# Mutating a minibinder against S-adenosylmethionine decarboxylase proenzyme

Target, S-adenosylmethionine decarboxylase proenzyme: MIVGRHIIAELYGVKEELIAKEEVVRSIVEEVVDKAELTKVGSVYKQFNPHGVTGIVLIAESHVSIHTWPEYGLVNLDIFTCGDTSKVEKAFKLFLEKFKPESYRHYVLDRG

Starting 76-residue binder: GKEGQMLTKETMERLLKIMQRAADIADDMTPQQAQEFIDELKEAVEGYKTELAKQVLAAFIGFIRILLYKAEKANQ

Predicted complex (target, then binder):
Amino acid sequence: MIVGRHIIAELYGVKEELIAKEEVVRSIVEEVVDKAELTKVGSVYKQFNPHGVTGIVLIAESHVSIHTWPEYGLVNLDIFTCGDTSKVEKAFKLFLEKFKPESYRHYVLDRG
Amino acid sequence: GKEGQMLTKETMERLLKIMQRAADIADDMTPQQAQEFIDELKEAVEGYKTELAKQVLAAFIGFIRILLYKAEKANQ
């Protein structure tokens, strides 16, 4: 029985302007979480100098974490839910749409 | 009664407060401070046995470790 789904992804060739500043990264992440119908409980973001963002969103049945590396055009994503696993897949597709990476790799782990 | 299946609102708020404090000092975080935050996170979810709690804890520990790594790189 599957009790959760975990997507771990690396997005490559992401434009710096989308991932350098907390305000932009947070806006993207919060929109994706909302559109994927994940119920946000709270979040923490940290803007690094000169650029780069690390964030985590706690959701009642899941979490989303993001780490950006503008100097490499790289985004690390971690999306997990114990609930409706289709929401994880929807969130991932929305992240791809928003970040528009040139390429990516990902792993899907079903827990249970 | 769900025995640790879901984190309570109080526990989730506690976790987020720990993480906010870590983020507030991230630029100057030391390895000892990072471990102290990790220990606080473990204490906050003590007693939970669910997959949700395990994955949330792992993600938050990872967040702390990234904060430390980025702080060290920014200070070089």
């Amino acid at each position: 029985m599957i009790v959760g789904r975990h997507i771990i992804a690396e997005l490559y060739g992401v434009k710096e302007e989308l991932i350098a500043k907390e305000e932009v990264v947070r806006s993207i992440v919060e929109e994706v979480v909302d559109k994927a119908e994940l119920t946000k409980v709270g979040s923490v973001y940290k803007q690094f100098n000169p650029h780069g963002v690390t964030g985590i969103v706690l959701i009642a049945e899941s979490h989303v974490s993001i780490h950006t590396w503008p100097e490499y055009g790289l985004v690390n994503l971690d999306i997990f839910t114990c609930g409706d696993t289709s929401k994880v897949e929807k969130a991932f597709k929305l992240f791809l749409e928003k970040f528009k990476p040139e390429s990516y790799r990902h792993y899907v782990l079903d827990r249970g | 009664g769900k025995e640790g299946q879901m984190l309570t609102k109080e526990t989730m708020e506690r976790l987020l407060k720990i993480m906010q404090r870590a983020a507030d000092i991230a630029d100057d975080m030391t390895p000892q401070q990072a471990q102290e935050f990790i220990d606080e996170l473990k204490e906050a979810v003590e007693g939970y046995k669910t997959e949700l709690a395990k994955q949330v804890l792992a993600a938050f520990i990872g967040f702390i470790r990234i904060l430390l790594y980025k702080a060290e790189k920014a200070n070089q």

The site lay mostly on the target's β-strands, with a hydrophobic patch at Val41, Val44, Ile56 and Leu58, aromatics at Phe48 and Trp69, and charges at Lys46 and Arg111. The binder covered it mainly with helices 1 and 3. All structures and outcomes here were computed, and none was measured.

## A23W + F60W

In the starting binder, Ala23 on helix 1 grazed target Val44, Tyr45 and Lys46, while Phe60 on helix 3 rested on target Ile56 and Leu58. The predicted effect on affinity was strongly detrimental. No reliable bound arrangement emerged, suggesting too little room for one or both tryptophans.

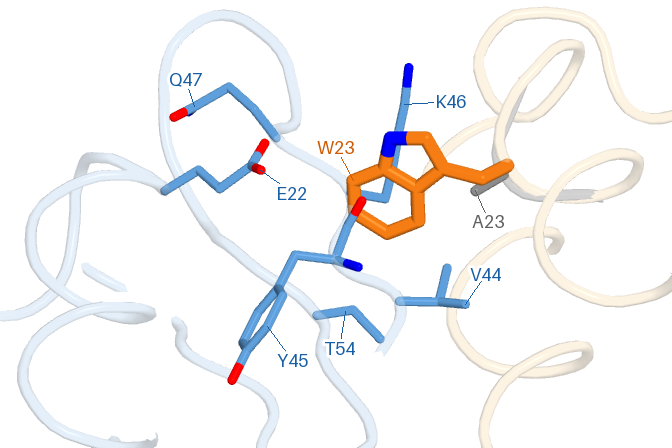
A23W overlaid on the earlier pose, with the old side chain gray, the new one orange, and target residues including Val44, Tyr45 and Lys46 blue. In every panel, a dashed line is a polar contact in that particular model; the text goes by what most predictions agree on, which may be fewer bonds.

## A23M + A26L

Binder Ala23 was mutated alongside loop residue Ala26, which touched target Lys46. The pair rendered the binder far less potent in predicted binding. Again the complex could not be placed with confidence, perhaps because these positions needed small side chains.

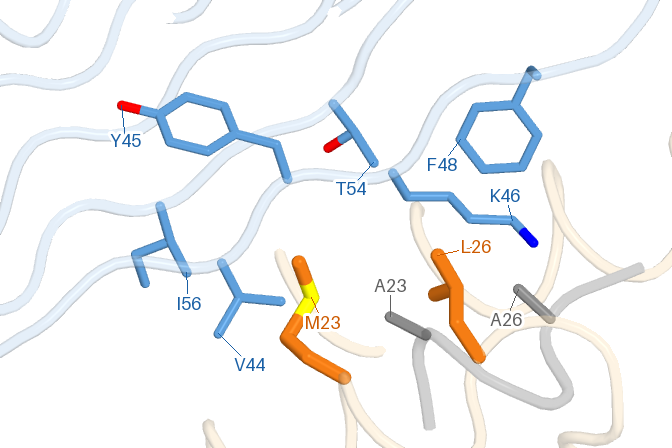
A23M + A26L near target Val44, Lys46 and Phe48.

## M19L + K70M

Binder Met19 touched target Val44. Binder Lys70 lay against target Phe48 and Trp69, hydrogen-bonding to Thr54 and the Thr68 backbone. With this pair, modelled binding got much better, and it became the running best.

Leu19 added target Ile56, Met70 kept target Phe48 without the hydrogen bonds, and binder Ile66 gained Phe48 too. Better hydrophobic packing or avoiding a partly buried charge could explain the gain, though neither mutation was tested alone.

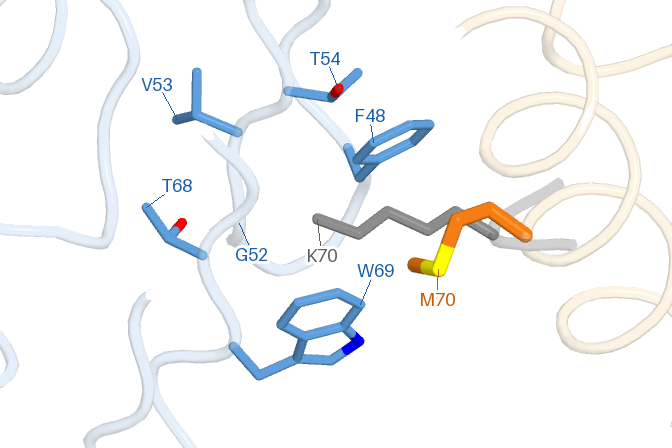
K70M beside target Phe48, Thr54 and Trp69.

## L19W + V56Q

Binder Leu19 sat on target Val44 and Ile56, and binder Val56 on target Leu58. These mutations probably left the binder holding much less tightly, according to the prediction. Trp19 added target Thr54, and Gln56 hydrogen-bonded to the target's Ser62 backbone, but binder Phe63 lost Val44 and Thr54. The indole may have crowded that neighbour.

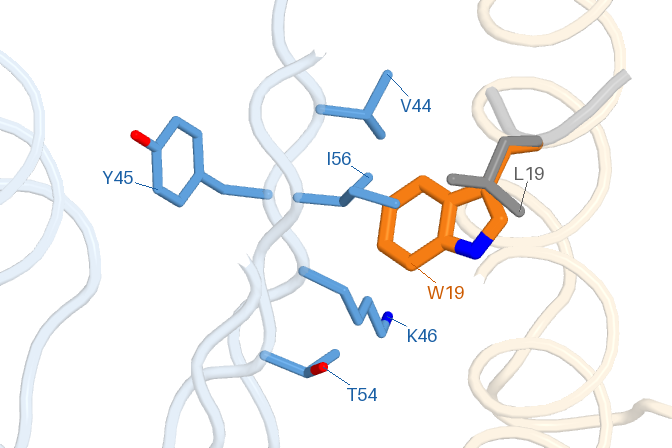
L19W beside target Val44, Thr54 and Ile56.

## L19Y + V56Y

The same two aliphatic residues over the hydrophobic patch became tyrosines. The expected effect on affinity was severely detrimental. Both kept their partners, and Tyr56 hydrogen-bonded to the target backbone at Ile59 and Ser62. However, binder Met6, Leu16 and Ala26 each lost a contact, as though the rings had shifted the binder.

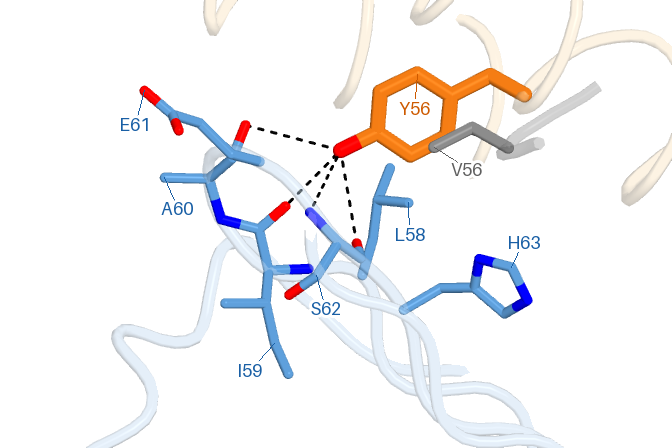
V56Y near target Leu58, Ile59 and Ser62.

## M6I + F60W

Binder loop residue Met6 touched target Ala60, while binder Phe60 covered target Ile56 and Leu58. The mutations made this a far weaker binder in the model. Ile6 had no stable partner. Trp60 retained both of its own, but binder Leu19 lost Ile56 and binder Val56 lost Leu58, suggesting that the larger ring displaced them.

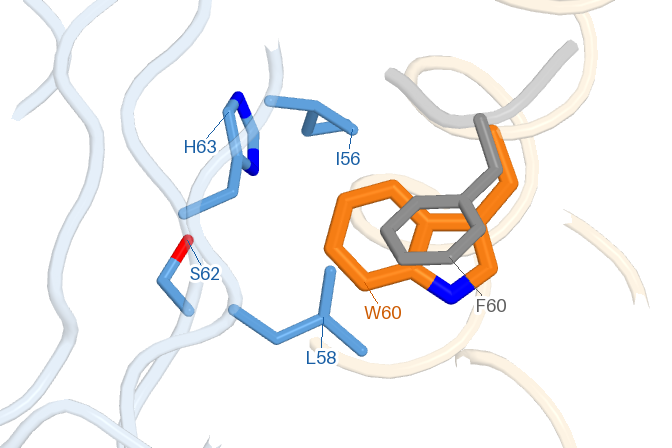
F60W over target Ile56 and Leu58.

## L16T + Q55M

Binder Leu16 spanned target Val41, Gly42, Ser43 and Leu58, and binder Gln55 met target Phe80. Here, predicted binding got much worse. Met55 added target His6 and Arg111, but Thr16 only skimmed the sheet, and binder Met12 and Leu19 lost contacts. Threonine was plausibly too short and polar to seat helix 1.

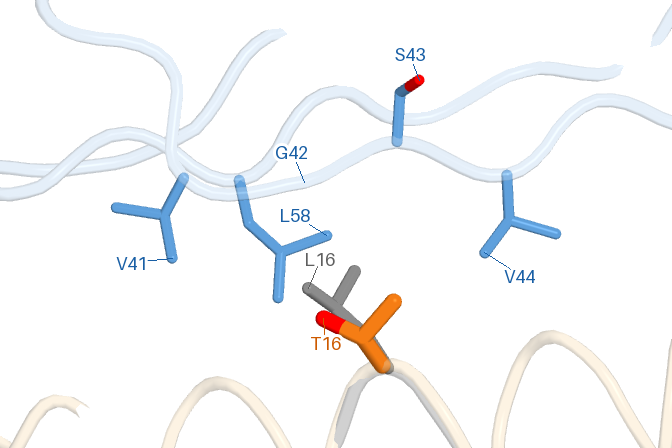
L16T near target Val41, Ser43 and Leu58.

## L16Y + Q55L

This design again replaced the binder's sheet-spanning Leu16 and its Gln55 beside target Phe80. The computed result was a much looser grip. Tyr16 traded target Val41 for Val44, which binder Gln20 lost, while Leu55 added target Arg111. Position 16 may suit leucine's shape, although both designs also removed Gln55.

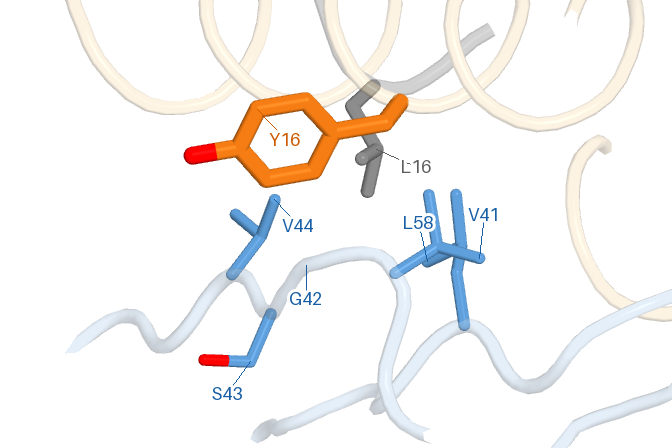
L16Y near target Gly42, Ser43 and Val44.

## I66H + M70Y

On helix 3, Ile66 touched target Phe48, Thr54 and His67, and Met70 shared Phe48. The modelled effect on affinity was detrimental. His66 exchanged Phe48 for target Trp69, while Tyr70 kept Phe48 and hydrogen-bonded to Trp69. Two rigid, polar rings may have fitted this aromatic corner less comfortably.

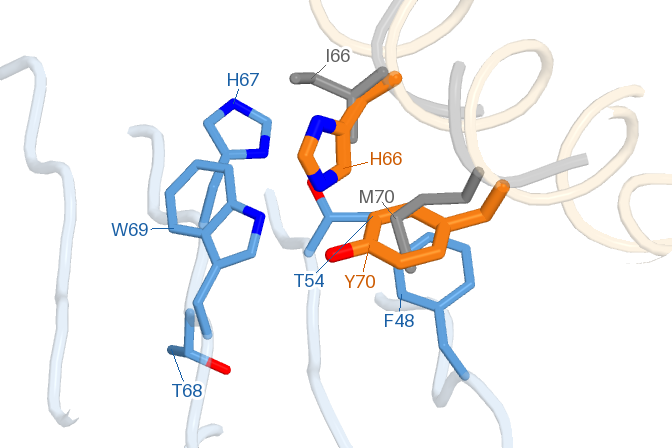
I66H + M70Y beside target Phe48, His67 and Trp69.

## M6P + I66H

The same mutation of binder Ile66 was paired with replacing Met6, which touched target Ala60. This rendered the binder neither more nor less potent in predicted binding. Pro6 made no lasting contact, while His66 kept isoleucine's partners and added target Trp69. Met6 thus looked dispensable, and the previous loss more likely involved Tyr70.

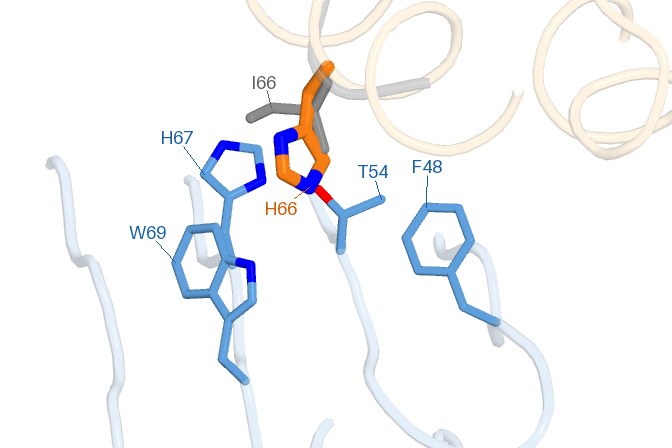
I66H among target Phe48, Thr54, His67 and Trp69.

## A23Q + E51F

Binder Ala23 only brushed the sheet, while binder Glu51 lay against target Val3 and Arg111. With these mutations, computed binding got far worse. Gln23 hydrogen-bonded to the target's Tyr45 backbone and Phe51 added target Phe80, but binder Leu16, Leu19 and Gln20 each lost a contact. Glutamine may have lifted helix 1, and removing the charge beside Arg111 could also have hurt.

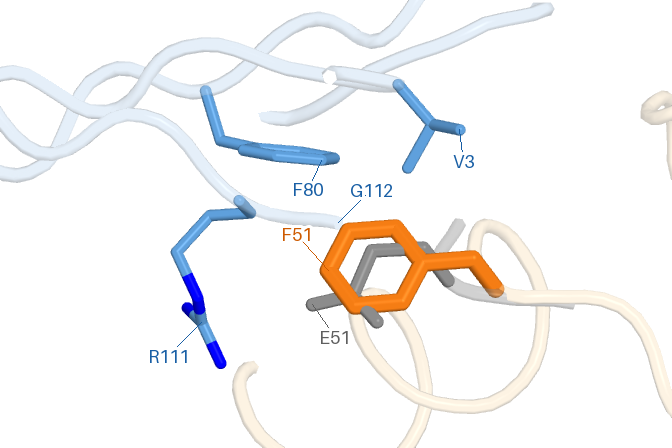
E51F near target Val3, Phe80 and Arg111.

## D27E + F60Y

Binder Asp27 formed a salt bridge with target Lys46, and binder Phe60 lay over target Ile56 and Leu58. The pair was predicted to leave the binder attached much less tightly. Both new residues preserved those interactions, yet binder Leu19 moved from target Val44 and Ile56 to Leu58. The added hydroxyl may have disturbed close packing.

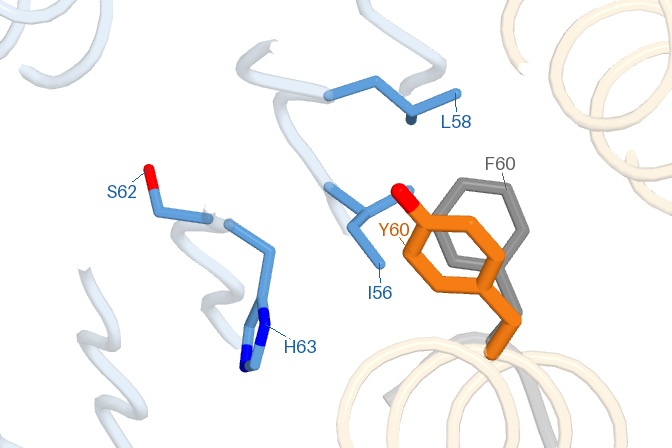
F60Y over target Ile56 and Leu58.

## L52E + L67G

Binder Leu52 touched target loop residues Glu61 and Cys82, and binder Leu67 met target Lys46 and Phe48. Essentially no effect on affinity was expected. Glu52 moved to target Ser62, which binder Val56 also gained, and Gly67 scarcely reached Phe48. Either both leucines mattered little, or a gain offset a loss.

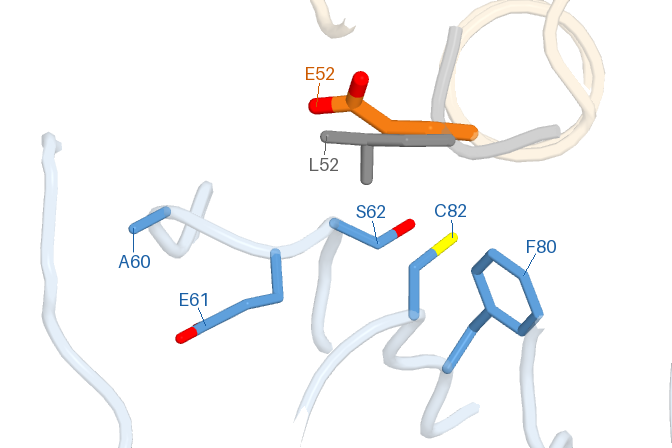
L52E near target Glu61, Ser62 and Cys82.

## L52Q + F60T

This design replaced binder Leu52, beside target Glu61 and Cys82, and binder Phe60, over the hydrophobic patch. It rendered the binder far more potent in modelled binding and became the running best, retaining M19L + K70M.

Gln52 hydrogen-bonded to the target's Ala60 backbone and lay against Glu61 and Ser62. Thr60 hardly reached the patch, but binder Met12, Leu15 and Val56 gained target Ile59, Leu58 and Ser62, respectively. The amide plausibly suited the loop backbone while the smaller threonine let helix 1 settle, though their contributions were not separated.

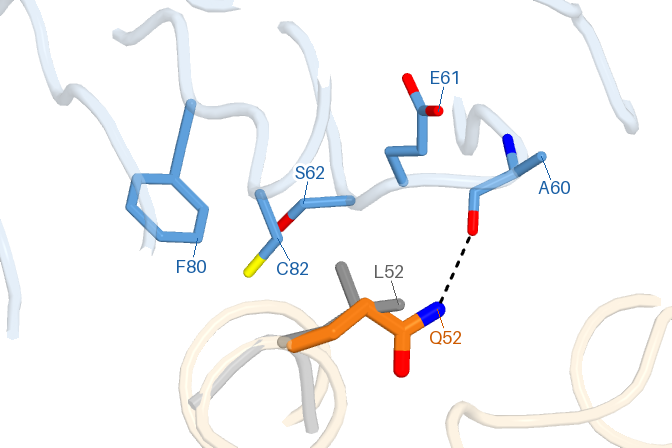
L52Q beside target Ala60, Glu61 and Ser62.

## L19Y + K73E

Binder Leu19 still contacted target Val44 and Ile56, and binder Lys73 formed a salt bridge with target Glu71. When these changed, predicted binding got much worse. Tyr19 added target Leu58, while Glu73 had no steady partner. Charge repulsion, excess bulk at position 19, or both could have been responsible.

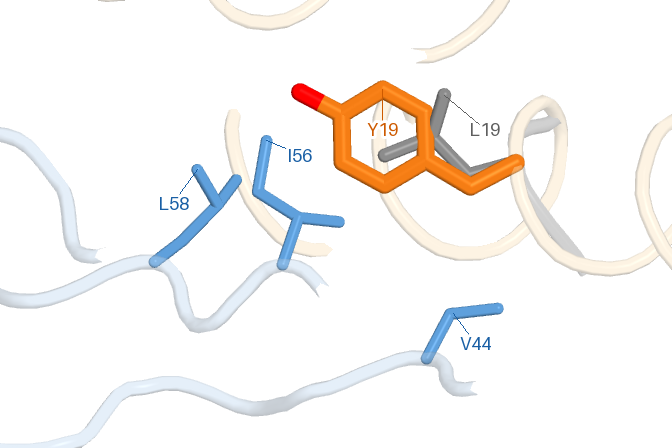
L19Y over target Val44, Ile56 and Leu58.

## L57W + I66H

Binder Leu57 had no persistent target contact, while binder Ile66 touched target Thr54 and His67. In the model, the mutations left the binder holding about as tightly, and neither was kept. Trp57 stayed off the interface. His66 added target Phe48 and Trp69, and the contacts did not explain why that brought no benefit.

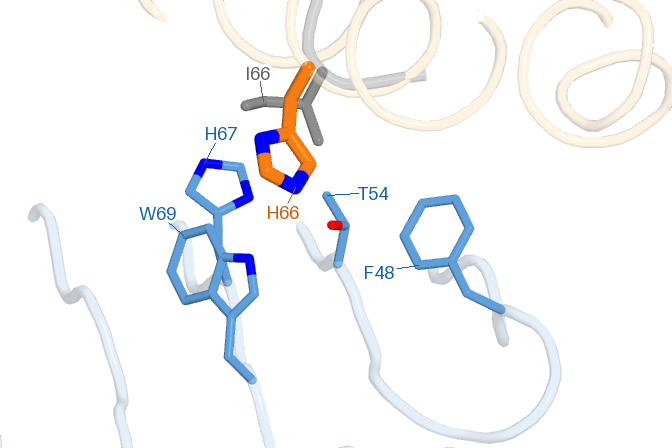
I66H beside target Phe48, Thr54, His67 and Trp69.

## The overall best and what the target wanted

The best design, M19L + L52Q + F60T + K70M, was predicted to bind far better than the start, with a confidently modelled interface.

Final sequence: GKEGQMLTKETMERLLKILQRAADIADDMTPQQAQEFIDELKEAVEGYKTEQAKQVLAATIGFIRILLYMAEKANQ

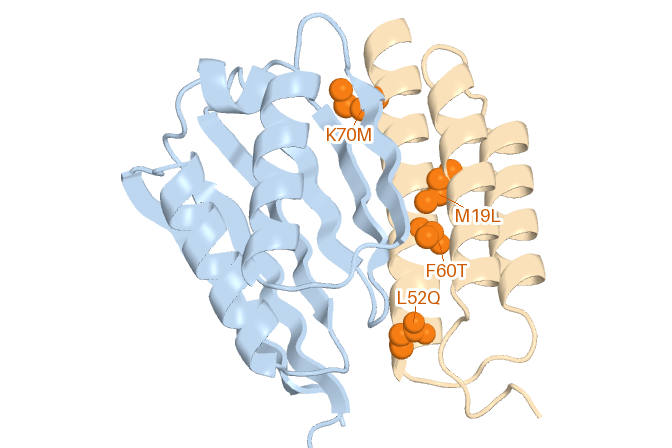
The final complex, with the target pale blue, the binder pale orange and the mutated side chains as orange spheres.

The predictions favored a binder that covered the hydrophobic strands with Met12, Leu15, Leu16, Leu19, Val56 and Phe63. They preferred methionine at 70 beside the target's aromatics, and a backbone-binding glutamine at 52 together with a small residue at 60. Binder Asp27, Glu51 and Lys73 supplied charges complementary to target Lys46, Arg111 and Glu71, while binder positions 6, 57, 66 and 67 tolerated some change.

The predictions disfavored designs that enlarged binder Ala23, put aromatics at 16 or 19, shortened Leu16, went larger than phenylalanine at 60, or removed complementary charges. Since mutations came in pairs, these remain inferences, but new contacts repeatedly failed to pay off when neighbouring residues lost their packing.